User: How does a nanobody hold on to a site that mixes aromatic rings, aliphatic side chains and charges of both signs? The target is a GIY-YIG domain-containing protein, possibly just one domain of it.

Target sequence: MNYTYILRCADGSLYCGWTNHLDKRIEAHNLGKGAKYTKGRRPVTLAYYEEFTTREEAMKREAAIKRLSRQEKLKLID

Starting nanobody: EVQLLESGGGEVQPGGSLRLSCAASGFTFSSRSMSWYRQAPGKQREWVSTINSLGTANYAESVKGRFTISRDNAKNTLYLQMSSLRAEDTAVYYCAKTPAGNGLRPLPDEFIEYWGQGTLVTVKP

A model of the two together, with the target as the first chain:
Amino acid sequence: MNYTYILRCADGSLYCGWTNHLDKRIEAHNLGKGAKYTKGRRPVTLAYYEEFTTREEAMKREAAIKRLSRQEKLKLID
Amino acid sequence: EVQLLESGGGEVQPGGSLRLSCAASGFTFSSRSMSWYRQAPGKQREWVSTINSLGTANYAESVKGRFTISRDNAKNTLYLQMSSLRAEDTAVYYCAKTPAGNGLRPLPDEFIEYWGQGTLVTVKP
């Protein structure tokens, strides 16, 4: 299973990614092994995710979500 | 603001039935996977069931065949029909707004941002 996700960072900012191991990926972010953006903004919490059967779908959705404004991302989360 | 209000808990005899309800507001209920969790005295909160926006459901093995999750999107209400109740089903039952748009996987409770206050189900010995 493949996942496109949005994290809420400690400073209130939002980070979008994809993974095939959601729990381990969230743990990696909180250990500072996830992404440069989240390393200085820990802890992060999982705000939103979607599931896809293929990696290609999850990556396409990630790209689409990354083009959204903060307000548009918040509409997905709420 | 997100609000989740559980009701329908009470005392029942073994083998009895209860229907739990959760009134939801403050988010787009119809587009989200929703879950029930429960916490027995002295134990960690555990996943019970999840239903997605299409009405597809997933259940913990311990409740399969006895519990049915359902939703009424017109009323923004989540349900749990419990039957063949046993002493080990005694717990506070919680409604949860999941972070999932469509997912059914059991989520650890630390991934859940919004909980109801819970409704107590007691199955008498």

Model: It has to cover nonpolar surface while finding partners for the polar groups that lose their water. With each chain numbered sequentially, not by an antibody scheme, the target offers Tyr3, Arg8, Leu46 to Tyr49 and Glu51 on strands, Leu22, Asp23, Ile26, Leu76 and Ile77 on helices, and Asp78 at its end. The starting nanobody meets this site with CDR1 and CDR3. All structures and outcomes here are computed predictions, untested by experiment.

User: The start is the current lead for the first trial. Does Arg32Tyr + Pro99Ser damage the interface?

Model: Yes, predicted binding suffers greatly. In the start, CDR1 Arg32 hydrogen-bonds to the backbone of target Leu76 and Ile77. CDR3 Pro99 rests against target Leu46 and Tyr49 and pairs backbones with the latter. The variant cannot be placed reliably, and either change could be responsible.

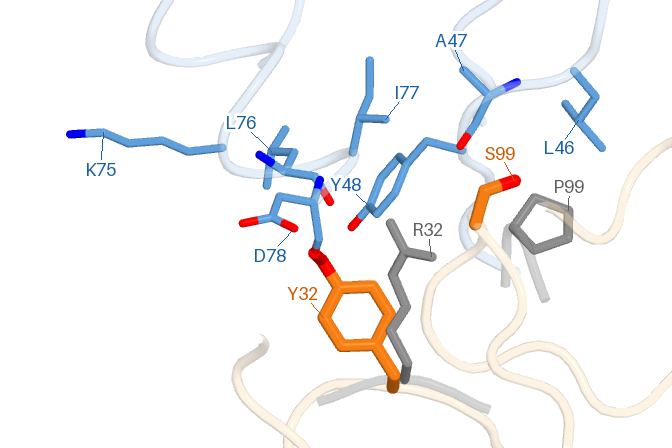
Arg32Tyr + Pro99Ser near target Leu46, Leu76 and Ile77, with old side chains gray, new ones orange and target residues blue. Here and below, any dashes link polar atoms that lie close in one sampled model; some don't hold up in repeat predictions, and the text doesn't count them.

User: Does Pro99Tyr + Asn102Lys reduce the modelled affinity?

Model: Yes, modelled affinity falls sharply. These CDR3 changes replace the proline lying on target Leu46 and Tyr49 and an asparagine that hydrogen-bonds to the backbone of target Glu51. No dependable complex emerges. Tyrosine may be too bulky or leave the loop too flexible, but its effect cannot be separated from lysine's.

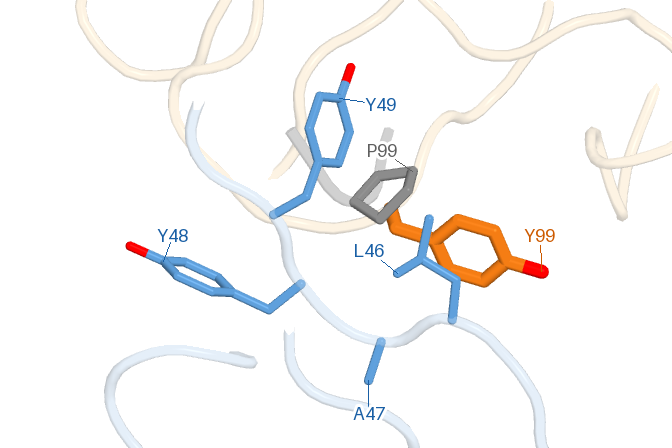
Pro99Tyr beside target Leu46, Ala47, Tyr48 and Tyr49.

User: Is Leu104Asp + Pro108Asn expected to bind less or more avidly than the current lead?

Model: Far less avidly, by prediction. In CDR3, Leu104 only grazes target Glu51, and Pro108 only grazes target Asp23. The variant's position is uncertain, and such faint contacts do not explain the loss. An acid near target Glu51, or a loop freed from proline's restraint, might contribute.

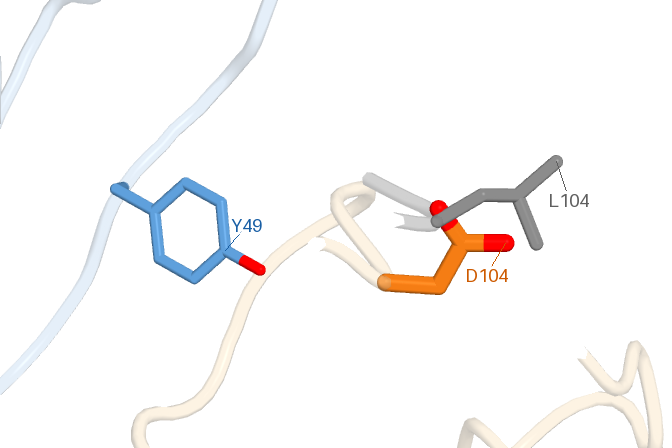
Leu104Asp with target Tyr49.

User: How does Ala100Ile + Gly103Val alter recognition of the target?

Model: Predicted recognition becomes much worse. In CDR3, Ala100 sits against target Tyr49, while Gly103 skims target Tyr49 and Glu51. Both become larger and branched, and no convincing arrangement results. Crowding or backbone strain is plausible at either position.

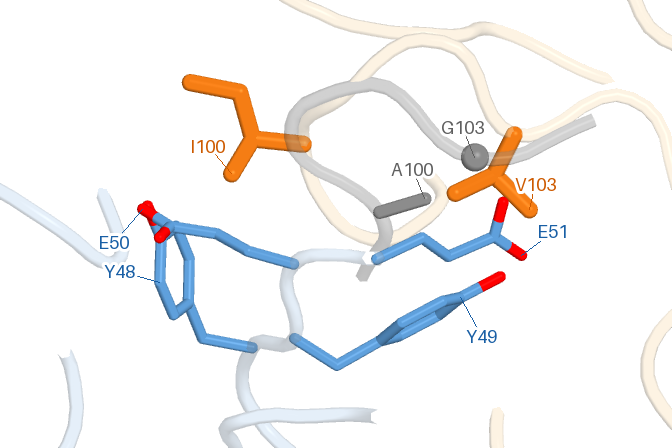
Ala100Ile + Gly103Val alongside target Tyr48 to Glu51.

User: Does Arg32Lys harm the interface?

Model: No, it is predicted to benefit binding, and this variant becomes the current lead. Arginine hydrogen-bonds to the backbone of target Leu76 and Ile77, whereas lysine lies against target Asp78 and bonds to its backbone. Elsewhere, target Tyr49 loses its packing with binder Pro99 and its backbone bond with binder Gly101. Lysine keeps the positive charge, and its smaller tip may fit the carbonyl oxygens at the target's end better.

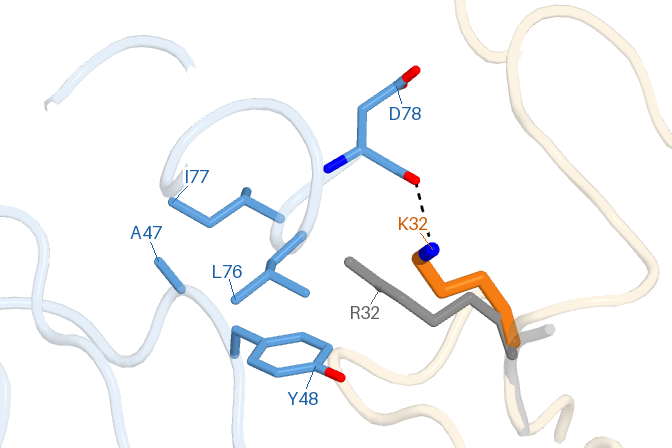
Arg32Lys near target Leu76, Ile77 and Asp78.

User: Does Ala100Val lower the computed affinity?

Model: Yes, computed affinity drops steeply. Alanine's methyl group touches target Tyr49, and with valine the nanobody has no well-defined placement. That such a modest enlargement costs so much suggests little room here, or a backbone that tolerates branching poorly.

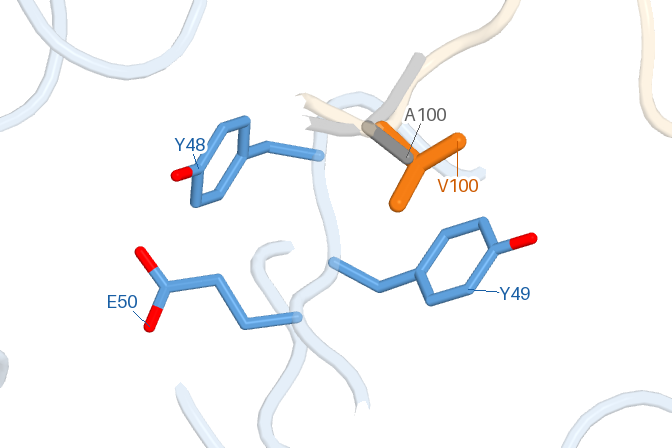
Ala100Val beside target Tyr48, Tyr49 and Glu50.

User: Is Phe111Thr predicted to bind less or more avidly than the current lead?

Model: Less avidly, in the model. This CDR3 ring covers Asp23 and Ile26 on a target helix, while threonine makes no lasting contact, probably because it is too short. Binder Leu104 also loses a backbone hydrogen bond to target Glu51. Binder Pro99 and Gly101 regain their contacts with target Tyr49, evidently without compensating.

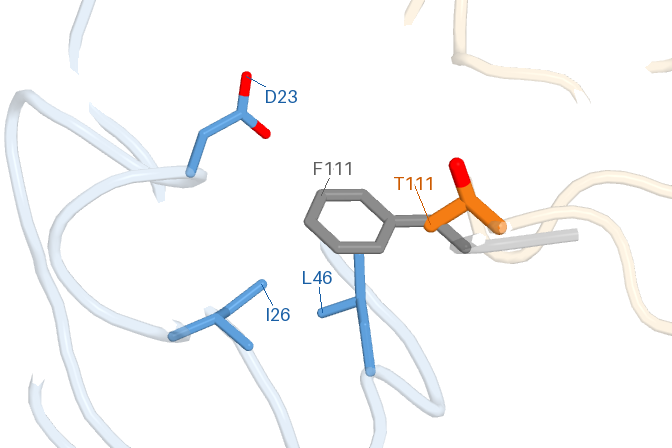
Phe111Thr with target Asp23, Ile26 and Leu46.

User: What does Ala100Met do to recognition?

Model: Modelled recognition worsens greatly. Alanine's contact with target Tyr49 gives way to a complex too uncertain to interpret. Methionine is flexible and unbranched, so its sharing valine's fate points to size as the likelier problem.

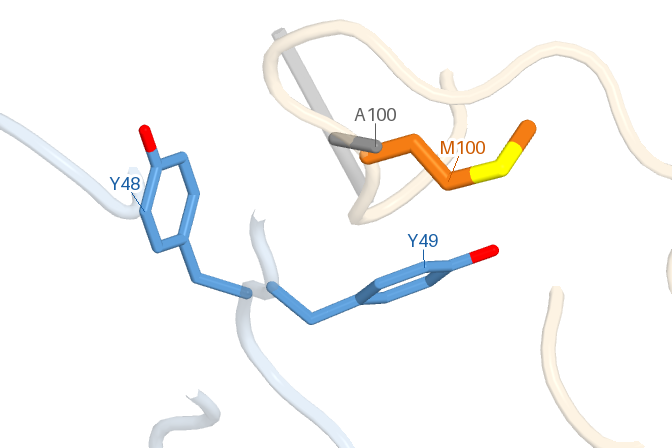
Ala100Met next to target Tyr48 and Tyr49.

User: Is the interface damaged by Asn102Thr + Phe111Tyr?

Model: No, binding is expected to improve, and both changes join Lys32 in the current lead. Thr102 gives up asparagine's bond to the backbone of target Glu51 and finds no stable replacement. Tyr111 keeps the ring against target Asp23 and Ile26, reaches target Leu46 and adds a hydrogen bond to that aspartate.

In CDR1, Thr28 gains hydrogen bonds to target Asp78, while Lys32 trades the backbone of target Asp78 for that of Ile77. A ring bearing a hydroxyl seems well matched to a nonpolar patch beside an acid, but neither change is tried alone, so neither can take the credit.

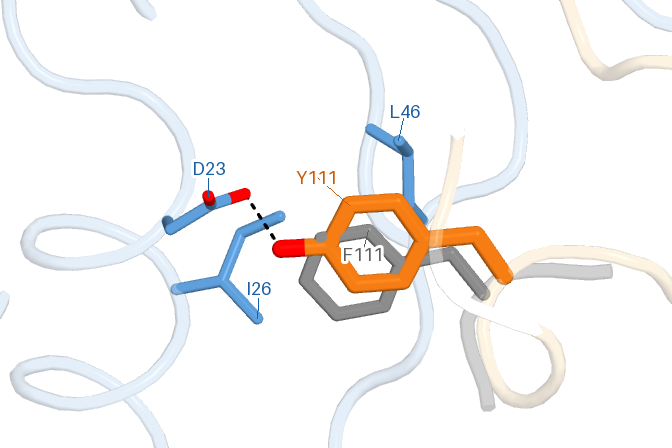
Phe111Tyr with target Asp23, Ile26 and Leu46.

User: Does Thr28Pro + Leu104Gly reduce the predicted affinity?

Model: Yes, predicted affinity decreases a great deal. CDR1 Thr28 bonds to target Asp78 through both backbone and side chain, and proline has neither an amide hydrogen nor a hydroxyl. CDR3 Leu104 only brushes target Tyr49 and Glu51, though glycine could loosen the loop. Without a trustworthy structure, both explanations stay open.

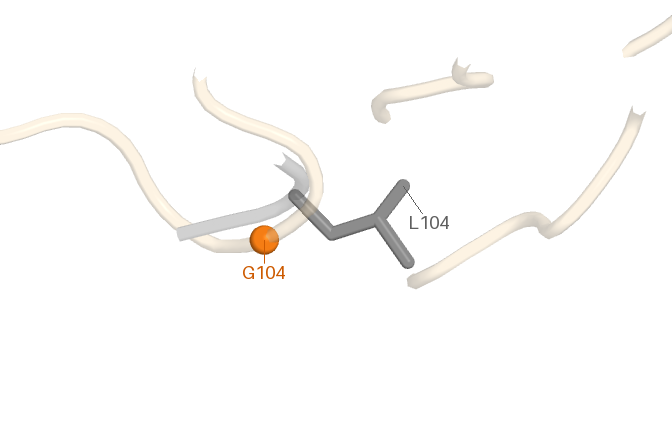
Leu104Gly, with the variant laid onto the earlier design's pose and no target residue close enough to draw.

User: Should we expect Phe27Met + Lys32Tyr to bind less or more avidly than the current lead?

Model: Much less avidly, according to the prediction. In CDR1, Phe27 lightly touches target Asp78, and methionine has no persistent contact. Lys32 bonds to the backbone of target Leu76 and Ile77, whereas tyrosine merely grazes target Ile77 and Asp78.

Binder Thr28 and Lys97 also lose their bonds to target Asp78. Binder Ala100 gains backbone bonds with target Ala47 and Tyr49 and contact with target Ile77, without rescuing the variant. Both trials with Tyr32 fare badly, which fits a preference for positive charge there, although each includes another change.

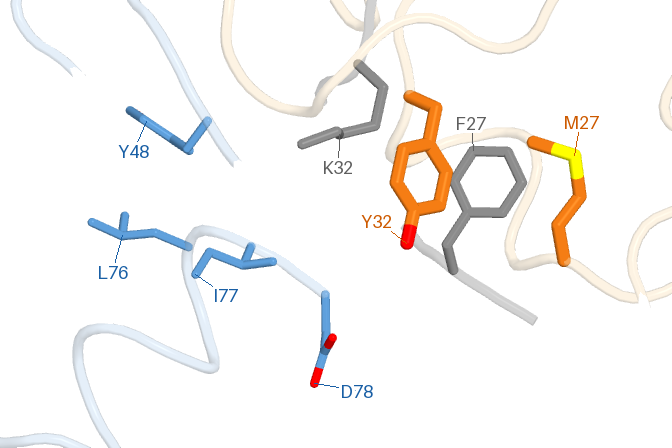
Phe27Met + Lys32Tyr near target Tyr48, Leu76, Ile77 and Asp78.

User: How does Arg105Tyr affect recognition?

Model: Computed recognition is far worse. CDR3 Arg105 lies against target Tyr3 and Tyr49 and forms a salt bridge with target Asp23. Tyrosine keeps that packing, adds target Leu22, hydrogen-bonds to the aspartate and uses its backbone to bond with target Tyr49 and Glu51. However, the salt bridge disappears, and binder Tyr111 loses its bond to target Asp23 and its contact with target Leu46. The charge pair and the seating of Tyr111 apparently outweigh the additions.

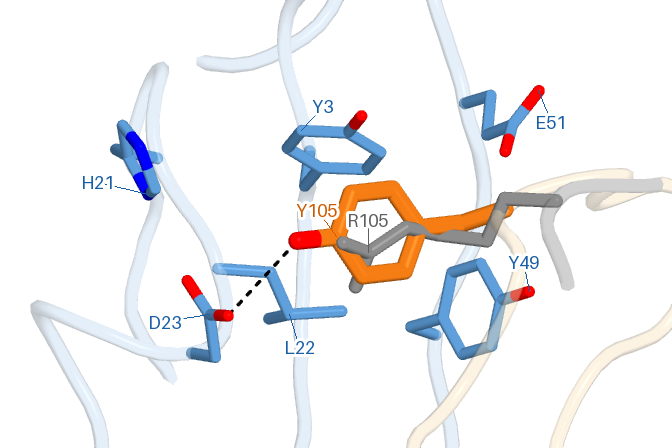
Arg105Tyr among target Tyr3, Leu22, Asp23, Tyr49 and Glu51.

User: Does Glu113Arg impair the interface?

Model: No, modelled binding benefits, and the change is carried into the current lead. CDR3 Glu113 forms a salt bridge with target Arg8 in the start, but has no regular partner by this stage. Arginine puts a positive charge near that same target residue, which would ordinarily repel, so the direct contact does not explain the gain. The effect may be indirect: the backbones of binder Leu104 and Arg105 gain hydrogen bonds to target Tyr49, while binder Pro99 loses packing against it.

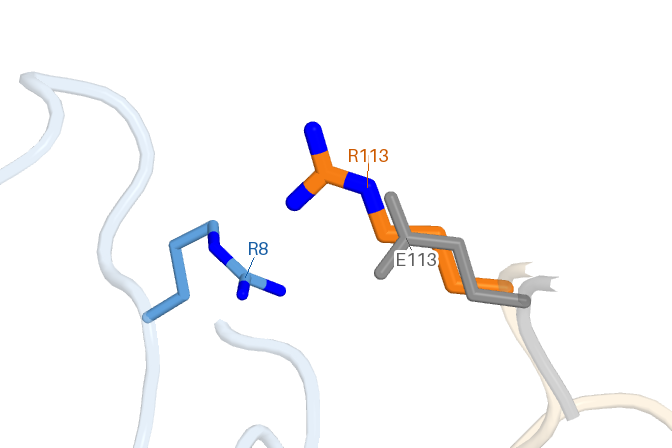
Glu113Arg beside target Arg8.

User: Does Gly103Pro weaken the expected affinity?

Model: Yes, expected affinity is much lower. Gly103 makes only glancing contact with target Tyr49 and Glu51, and the proline variant has no reliable docking. Together with the earlier pair containing Gly103Val, this suggests that CDR3 needs glycine's small size or backbone freedom here.

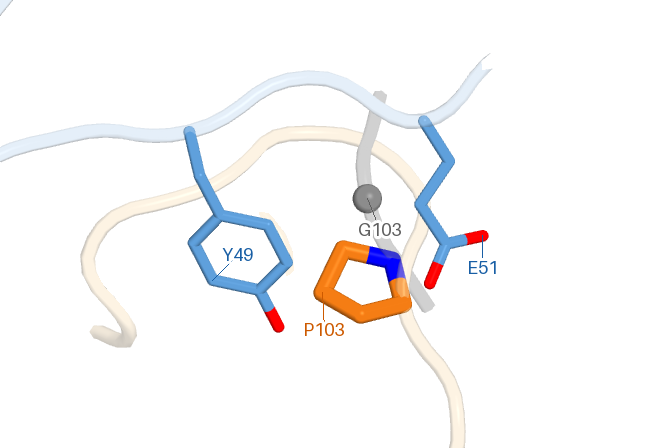
Gly103Pro near target Tyr49 and Glu51.

User: In the model, does Pro99Phe bind less or more avidly than the current lead?

Model: It is predicted to bind far less avidly. Pro99 nestles against target Leu46 and shares a backbone hydrogen bond with target Tyr49, while the variant's contacts cannot be established. Serine and tyrosine also fare badly here in paired changes, so proline's compact, constrained shape probably matters more than hydrophobicity alone.

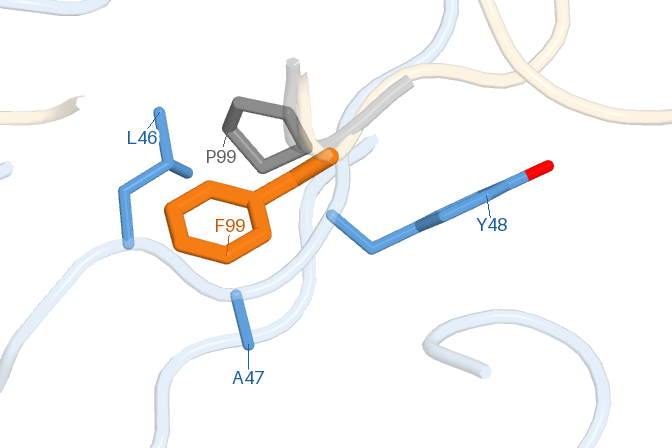
Pro99Phe beside target Leu46, Ala47 and Tyr48.

User: How does Gly101Ala alter recognition?

Model: Predicted recognition is essentially unchanged, and the current lead keeps glycine. Either residue only skims target Tyr48 and Tyr49. This CDR3 position appears to have room for a methyl group but gains nothing clear from it.

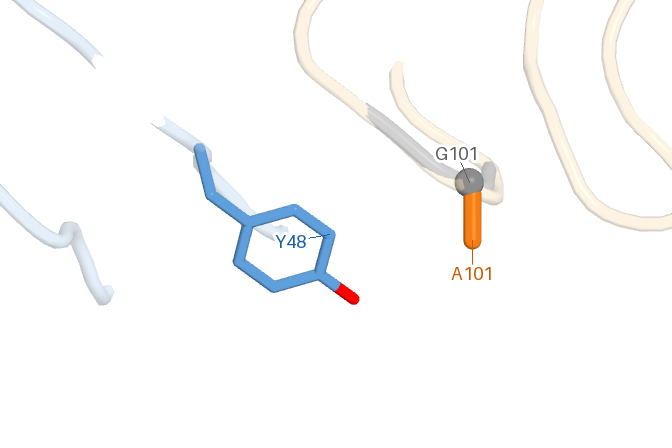
Gly101Ala next to target Tyr48.

User: Which design ranks highest overall?

Model: The variant carrying Arg32Lys + Asn102Thr + Phe111Tyr + Glu113Arg. It is predicted to bind far better than the start, and its interface is modelled with confidence.

Its sequence: EVQLLESGGGEVQPGGSLRLSCAASGFTFSSKSMSWYRQAPGKQREWVSTINSLGTANYAESVKGRFTISRDNAKNTLYLQMSSLRAEDTAVYYCAKTPAGTGLRPLPDEYIRYWGQGTLVTVKP

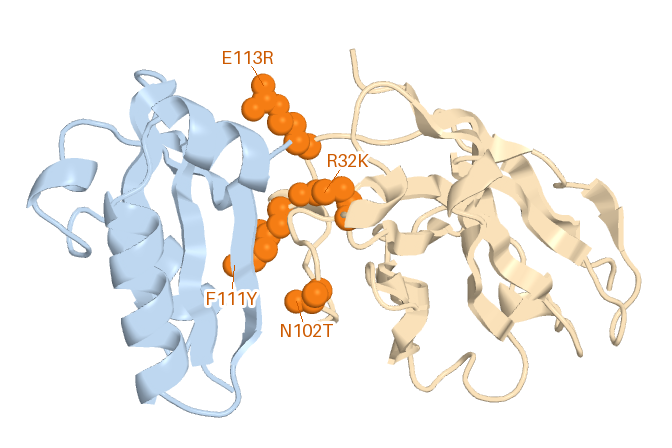
The whole final complex, with the target pale blue, the binder pale orange and side chains that differ from the start as orange spheres.

User: What does this target want from a binder?

Model: Along the target strand from Leu46 to Glu51, the predictions favor a closely fitting CDR3, with Pro99, a small Ala100 and Gly103 retained. Binder Pro99, Leu104 and Arg105 supply backbone hydrogen bonds, and Leu107 rests on target Tyr49. Around target Asp23, they favor a positive arginine at binder position 105 and an aromatic ring at 111, with tyrosine ranking best in the company of Thr102.

At the target's end, from Leu76 to Asp78, they favor hydrogen-bond donors, namely binder Thr28, Lys32 and Lys97, with Phe27 packed alongside. Arginine is preferred to glutamate at binder position 113, for unclear reasons.

In the binder, the predictions argue against enlarging Ala100, replacing Pro99 or Gly103, removing the ring at 111, or trading the positive charge at 105, and probably at 32, for tyrosine. Even a residue that hardly meets the target deserves caution, since it may shape the loop that does.